# Side-chain swaps in a minibinder against a cation:proton antiporter regulatory subunit

The target is a cation:proton antiporter regulatory subunit from Actinomycetota, possibly a single domain of it.

Target sequence: MTEIHETELPGVGVLQEFDTVGGSRVGVLTTRAGRRELLFYDDEDPDSCRAMVHLDPEDGLVLADLLGGTHVVDAAASLQRLEGLAIDWLTVHRSSALAGSTIGDAGVRQGTGASIVAIIRGSSTNAAPGPADRLEVGDVVVAVGTPEAVERLTALVESG

Starting binder sequence: MSEEERLYRRLYALSVELIEAAMEWREIKESISSEEDEERLEELKEIMKELIEEILEIMDQLGL

Predicted starting complex, target first:
């Protein structure tokens, strides 16, 4: 089990660190303003930060997806056909016309025939989202419907 | 509780069950190692199909 060490830095924020299996130390500093900084340390001098990367909230979501996201998102695969029905996991691309819209304003079912049964954002799952729930870049949308409907929604979610 | 509220609560419960079934299906599919695993995958496909059918019916009733 990896231990996470947490240190409060007065006037700055909270630093959370762990050692990787490979022996490197990685840290995340969360500032009081809510910004995150990703820190890498020198293997031979772990008190010496070798690199620091500033992450806005949107960057943190992208990085989490790249590193594996939630287990639900990472375990999900391509379109699954179920005798005339389909289920798929669709990531909202930054170029998507749906990004920033609510499900209701986007008219998802009326425009594609597909229905959204969950929005996965980071480690949380919003099951059975309503028309007022918003789609954001990096969200994973769990969609159901006919294979054709799901493919139509895929086109909107991936490119706009 | 209104009928509409009852339908939303059921939609939520079915959606959670669908997500859980899909997660189990994926985990087994990635490491199929026995005839029992293959039987479970087919069972999960039927479970997911039934869940999706009921979810879509409820969504139609709610006008979603």
């Amino acid at each position: 089990m990896t231990e996470i060490h947490e240190t409060e830095l007065p006037g700055v924020g909270v630093l959370q660190e762990f050692d990787t299996v490979g022996g490197s130390r990685v840290g995340v500093l969360t500032t009081r303003a809510g910004r995150r900084e990703l820190l890498f340390y020198d293997d031979e001098d772990p008190d010496s930060c070798r690199a620091m990367v500033h992450l806005d909230p949107e960057d943190g979501l992208v990085l989490a997806d790249l590193l594996g996201g939630t287990h639900v998102v990472d375990a999900a695969a391509s379109l699954q056909r179920l005798e005339g029905l389909a289920i798929d996991w669709l990531t909202v691309h930054r170029s998507s016309a749906l990004a920033g819209s609510t499900i209701g304003d986007a008219g998802v079912r009326q425009g594609t025939g597909a229905s959204i049964v969950a929005i996965i954002r980071g480690s949380s799952t919003n099951a059975a989202p309503g028309p007022a729930d918003r789609l954001e870049v990096g969200d994973v949308v769990v969609a159901v419907g006919t294979p054709e409907a799901v493919e139509r929604l895929t086109a909107l979610v991936e490119s706009g | 509780m209104s009928e509409e509220e009852r339908l939303y609560r059921r939609l939520y419960a079915l959606s959670v069950e669908l997500i859980e079934a899909a997660m189990e299906w994926r985990e087994i599919k990635e490491s199929i190692s026995s005839e029992e695993d293959e039987e479970r995958l087919e069972e999960l496909k039927e479970i997911m199909k039934e869940l999706i059918e009921e979810i879509l019916e409820i969504m139609d009733q709610l006008g979603l």

All structures and effects on binding described here were computed by a predictive model, not measured.

## 1. L18V and R26W

In the L18V/R26W mutant, predicted recognition of the target was far poorer. Both swaps lay in binder helix 1, where L18 had rested against target I87 and R26 had lacked a stable partner. The mutant could not be placed reliably on the target. Shortening the leucine may have cost hydrophobic contact, or the tryptophan may have been too bulky. The starting design remained the current lead.

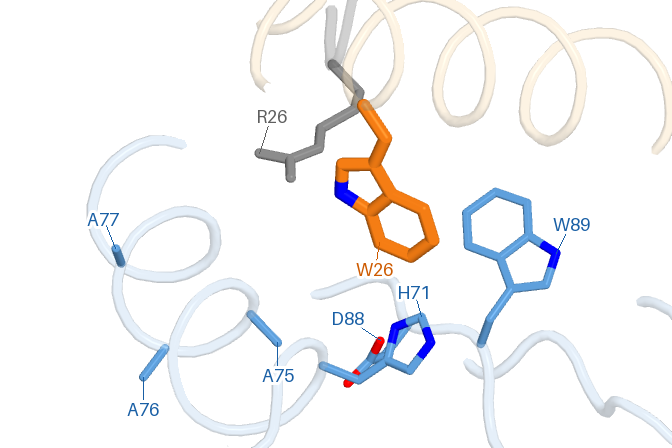
R26W near target H71, A75, D88 and W89, with the old side chain gray, the new one orange and target residues blue. The close-ups each come from a single predicted structure, whose polar contacts are dashed; the text goes by what most predictions agree on, which may be fewer bonds.

## 2. Y8W and E30R

Together, Y8W and E30R were predicted to favor complex formation. In binder helix 1, Y8 had made no lasting contact, whereas W8 lay against target P129, G130 and P131. A broad indole ring suits such a loop, offering a flat face to proline rings and exposed backbone. Position 30, in the same helix, had no consistent partner before or after. W8 was thus the more visible explanation, although neither swap was tested alone. Both were carried forward in the current lead.

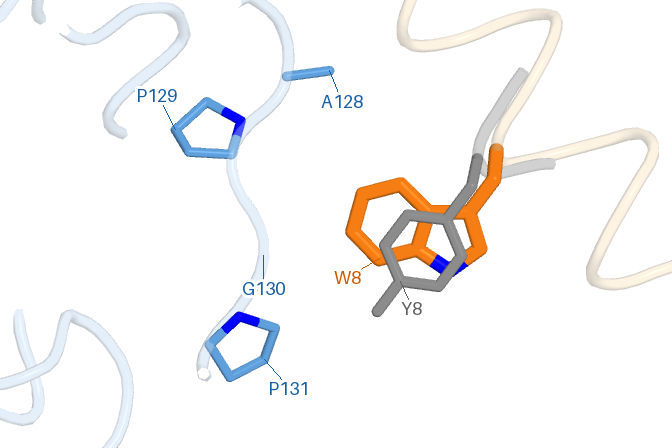
Y8W beside target A128, P129, G130 and P131.

## 3. Y12E and R26G

Swapped into the current lead, Y12E and R26G barely altered predicted binding. In binder helix 1, Y12 had covered target A127 and A128, which E12 only grazed. R26 had by now settled against target W89, whereas G26 just brushed target A75. New contacts from binder I19 and M23 to target V72 may have offset these losses. Neither swap was kept.

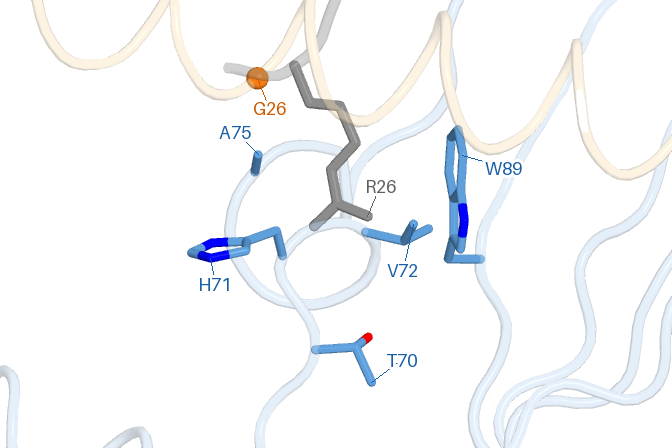
R26G near target T70, H71, V72, A75 and W89.

## 4. L64V

For L64V, the model expected binding to hold. The shorter valine at the binder's C-terminus lost touch with target P131 but retained the hydrogen bond to target R109, which came from the backbone and needed no particular side chain. Binder K49 also gained contact with target L82. The current lead was unchanged.

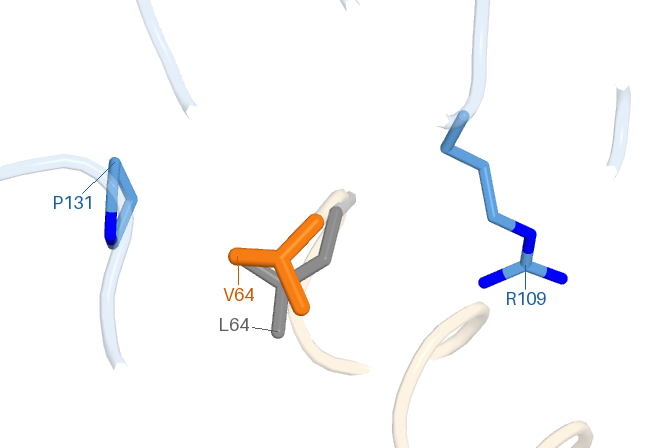
L64V beside target R109 and P131.

## 5. W25R

In the W25R mutant, predicted recognition of the target was better. W25, in binder helix 1, had simply leaned on target Q80. Arginine preserved that contact and added a hydrogen bond, as suits a flexible donor facing a polar loop residue.

Elsewhere, the backbone of binder A22 formed a hydrogen bond to target Q80, binder K45 formed a salt bridge with target E83, and binder K49 met target L82. These gains apparently outweighed the contacts lost between binder I19, R26 and E53 and target A118, W89 and L85, respectively. W25R joined the current lead.

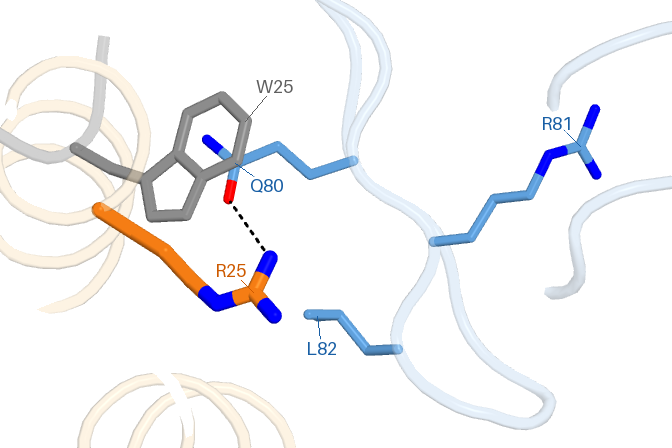
W25R beside target Q80, R81 and L82.

## 6. S15L and K49V

The S15L/K49V pair was predicted to disfavor complex formation strongly. In binder helix 1, L15 pressed against target V117, A127 and A128, which serine had only skimmed. In helix 2, K49 had laid its hydrocarbon stem along target L82 and L85 while pairing its charge with target E83. Valine hardly reached the leucines and could form no salt bridge.

Binder R25 also lost its packing against target Q80. Removing the lysine was a plausible cause of the decline, but L15 might also have wedged the binder out of position. Both swaps were dropped.

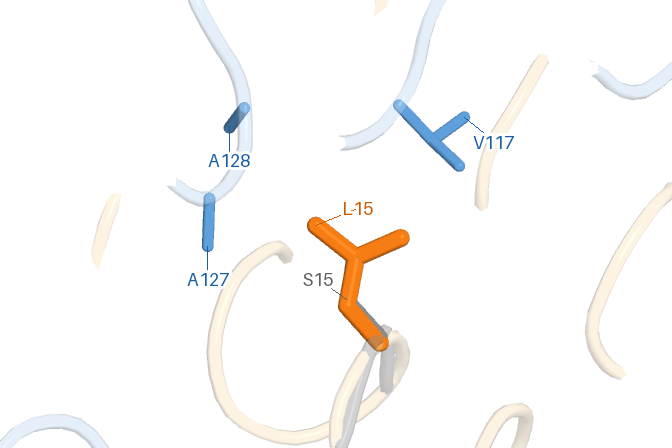
S15L beside target V117, A127 and A128, with the old binder laid onto the new pose.

## 7. R25H and D60N

Introduced into the current lead, R25H and D60N impaired predicted binding. Histidine, shorter than arginine, lost hold of target Q80 from binder helix 1. Neutral N60, in helix 2, gave up the salt bridge to target R109. The bonds from binder A22 to target Q80 and from binder K45 to target E83 also disappeared. Polar links had weakened at both ends of the interface, so neither swap could be singled out, and neither was kept.

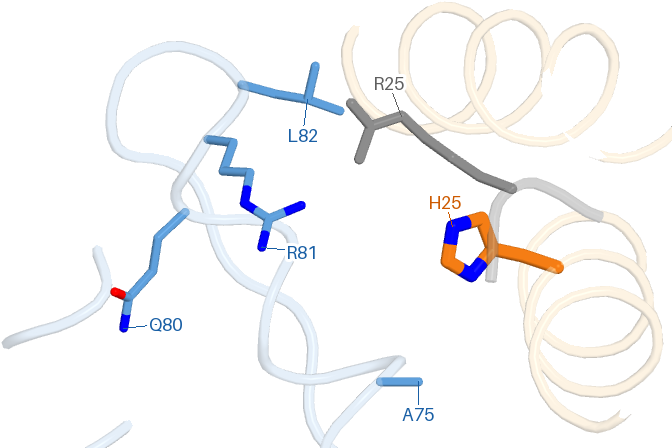
R25H near target A75, Q80, R81 and L82.

## 8. L56F

For L56F, the model expected little change in binding. L56, in binder helix 2, had sat at the fringe of target R109, S115 and V144. The larger ring reached target V144 and G145, and binder M59 gained contact with target R109. The extra packing brought no evident benefit, and the current lead stood.

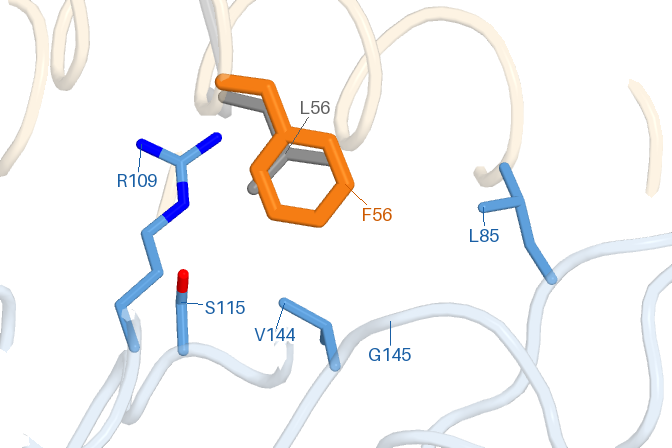
L56F among target L85, R109, S115, V144 and G145.

## 9. L51H and M59L

In the L51H/M59L mutant, predicted recognition of the target was intact. Position 51, in binder helix 2, engaged the target with neither side chain. Further along, M59 had rested on target S115, while the shorter, branched leucine only brushed target S115 and R109. The methionine contact therefore seemed dispensable. The swaps were not adopted.

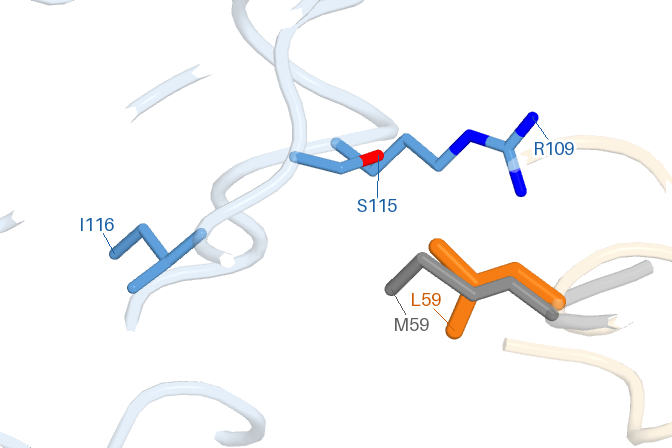
M59L near target R109, S115 and I116.

## 10. M23K

M23K likely left complex formation unaffected. M23, in binder helix 1, had only grazed target W89, and lysine found no lasting partner. So marginal a contact probably offered little to lose. The current lead kept methionine.

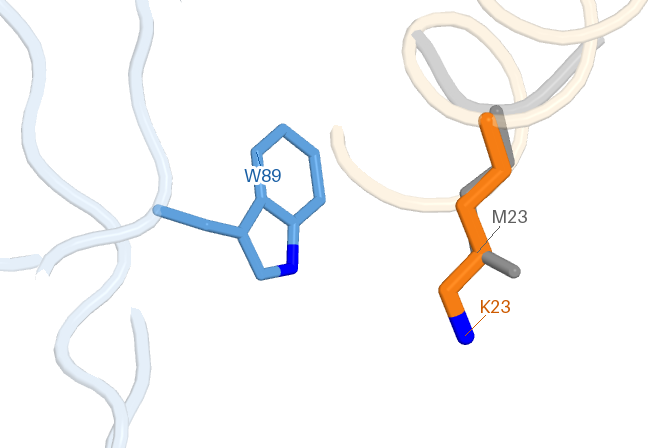
M23K near target W89.

## 11. E39V

Placed in the current lead, E39V did not appreciably alter predicted binding. This position in binder helix 2 lay away from the target, consistent with its indifference to losing a charge. The swap was set aside.

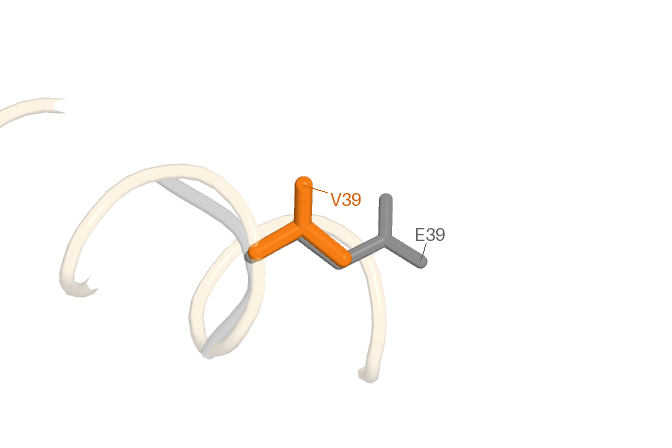
E39V, with no target residue close enough to be drawn.

## 12. L11A and L51H

For L11A with L51H, the model expected binding to stay level. Trimming L11 in binder helix 1 removed most of its contact with target A128, while position 51 again stayed out of the interface. Binder W8 picked up target A128, and binder S15 and E53 gained target V117 and L85, respectively. These shifts perhaps compensated both for the trimming and for packing lost at target Q80 and S115. The current lead was retained.

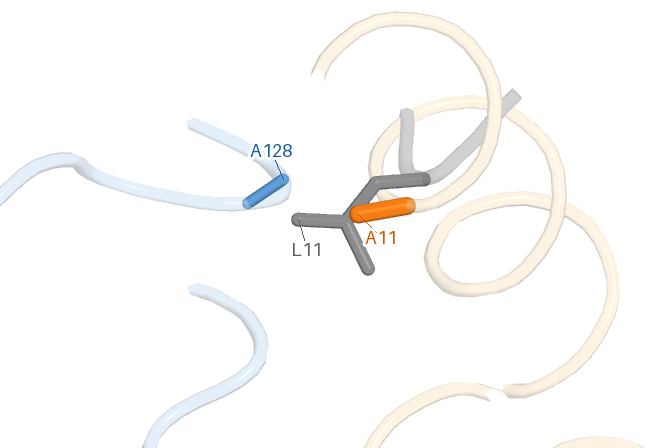
L11A beside target A128.

## 13. V16I

In the V16I mutant, predicted recognition of the target was essentially unchanged. The added carbon in binder helix 1 firmed up a glancing contact with target A127, and binder W8 reached target A128. This small hydrophobic gain was apparently too little to matter, and the swap was not kept.

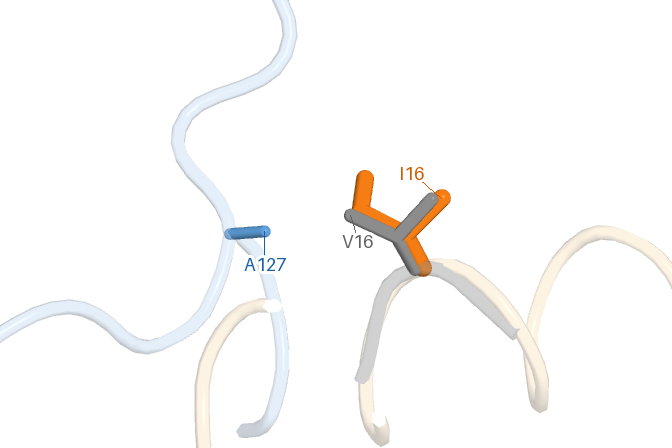
V16I beside target A127.

## 14. A21H and E53N

A21H and E53N together likely had little effect on complex formation. Position 21, in binder helix 1, had no regular target partner with either residue. Position 53, in helix 2, skimmed target L85 both before and after. Neither swap was carried forward.

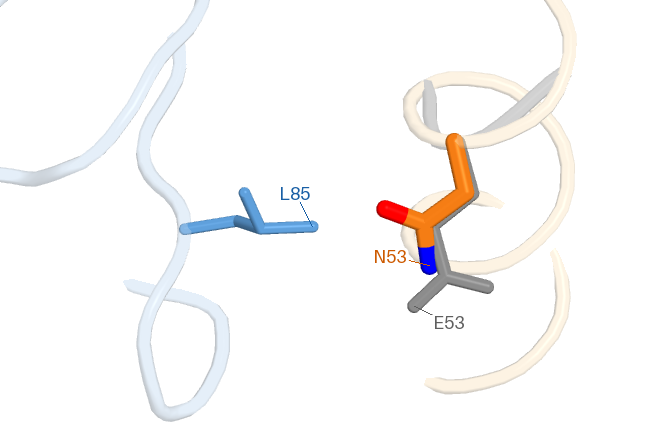
E53N, from the double mutant, near target L85.

## 15. D60T

Swapped into the current lead, D60T left predicted binding about the same. In binder helix 2, threonine replaced the salt bridge to target R109 with a hydrogen bond. A negative charge thus seemed unnecessary here, at least while a polar link survived. The current lead kept aspartate.

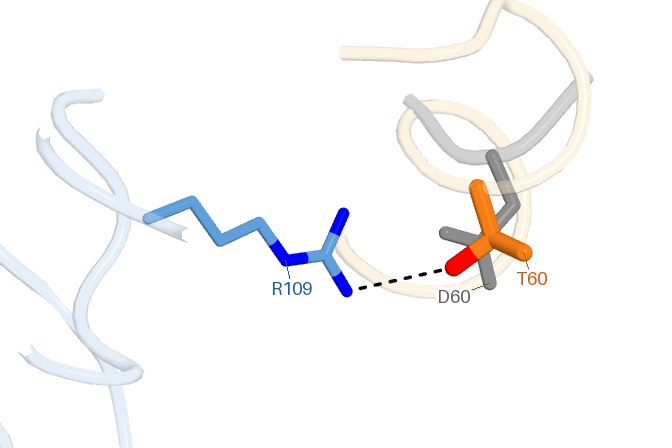
D60T beside target R109.

## 16. E53N

For E53N alone, the model expected binding to hold. As in mutant 14, this helix 2 position of the binder stayed at the edge of target L85, a nonpolar residue with no charge for glutamate to pair with. The swap was not adopted.

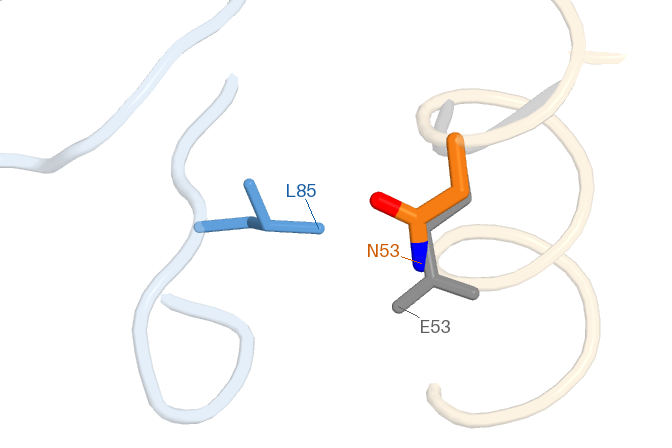
E53N, as a single swap, near target L85.

## 17. L64I

In the L64I mutant, predicted recognition of the target was preserved. At the binder's C-terminus, isoleucine maintained both the backbone hydrogen bond to target R109 and the contact with target P131, as might be expected of a leucine isomer. The current lead was unchanged.

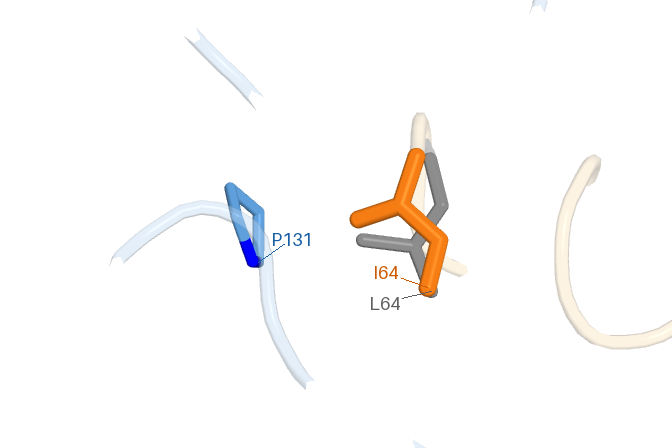
L64I beside target P131.

## What the target wants from a binder

The best design was mutant 5, which carried Y8W, W25R and E30R. Its interface was modelled with confidence, and its predicted binding was far better than that of the start.

Final binder sequence: MSEEERLWRRLYALSVELIEAAMERREIKRSISSEEDEERLEELKEIMKELIEEILEIMDQLGL

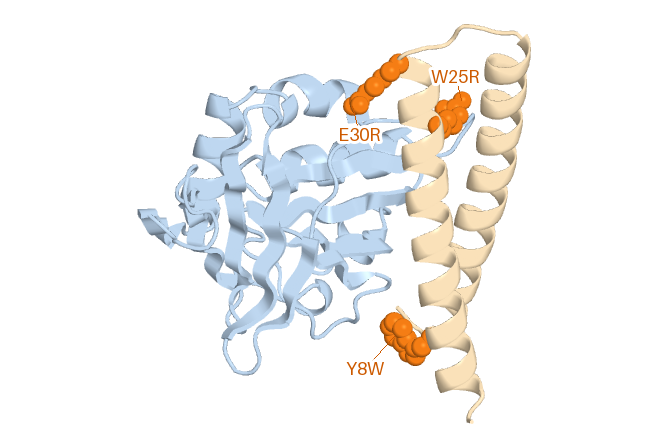
The final complex, with the target pale blue, the binder pale orange and side chains that differ from the start as orange spheres.

The predictions favored a hydrophobic center bordered by polar links. Binder L18 and A22 met target I87 and W89, while binder M48 and I52 covered target L82, L85 and V144. Of these binder positions, only 18 was varied, and never alone.

Around that center, the predictions favored a large aromatic at binder position 8 against the target loop at P129 and G130, and a long hydrogen-bond donor at 25 for target Q80. W25R was the only improvement traceable to a single swap. Binder K45 and K49 supplied long, positive side chains for target L82 and E83, and binder position 60 could be aspartate or threonine opposite target R109. In the final model, binder R30 also formed a salt bridge with target D74, although this was not seen when it was introduced.

The combinations to avoid, by prediction, were L18V with R26W, S15L with K49V, and R25H with D60N. Each shortened or neutralized a contacting side chain, and the first two also added bulk elsewhere. Acidic binder residues E42 and E46 remained close to target E83, a possible repulsion that went untested. Extra hydrophobic bulk at binder positions 16 and 56 brought no predicted gain, and positions 11, 12, 21, 23, 39, 51, 53, 59 and 64 tolerated the swaps tried.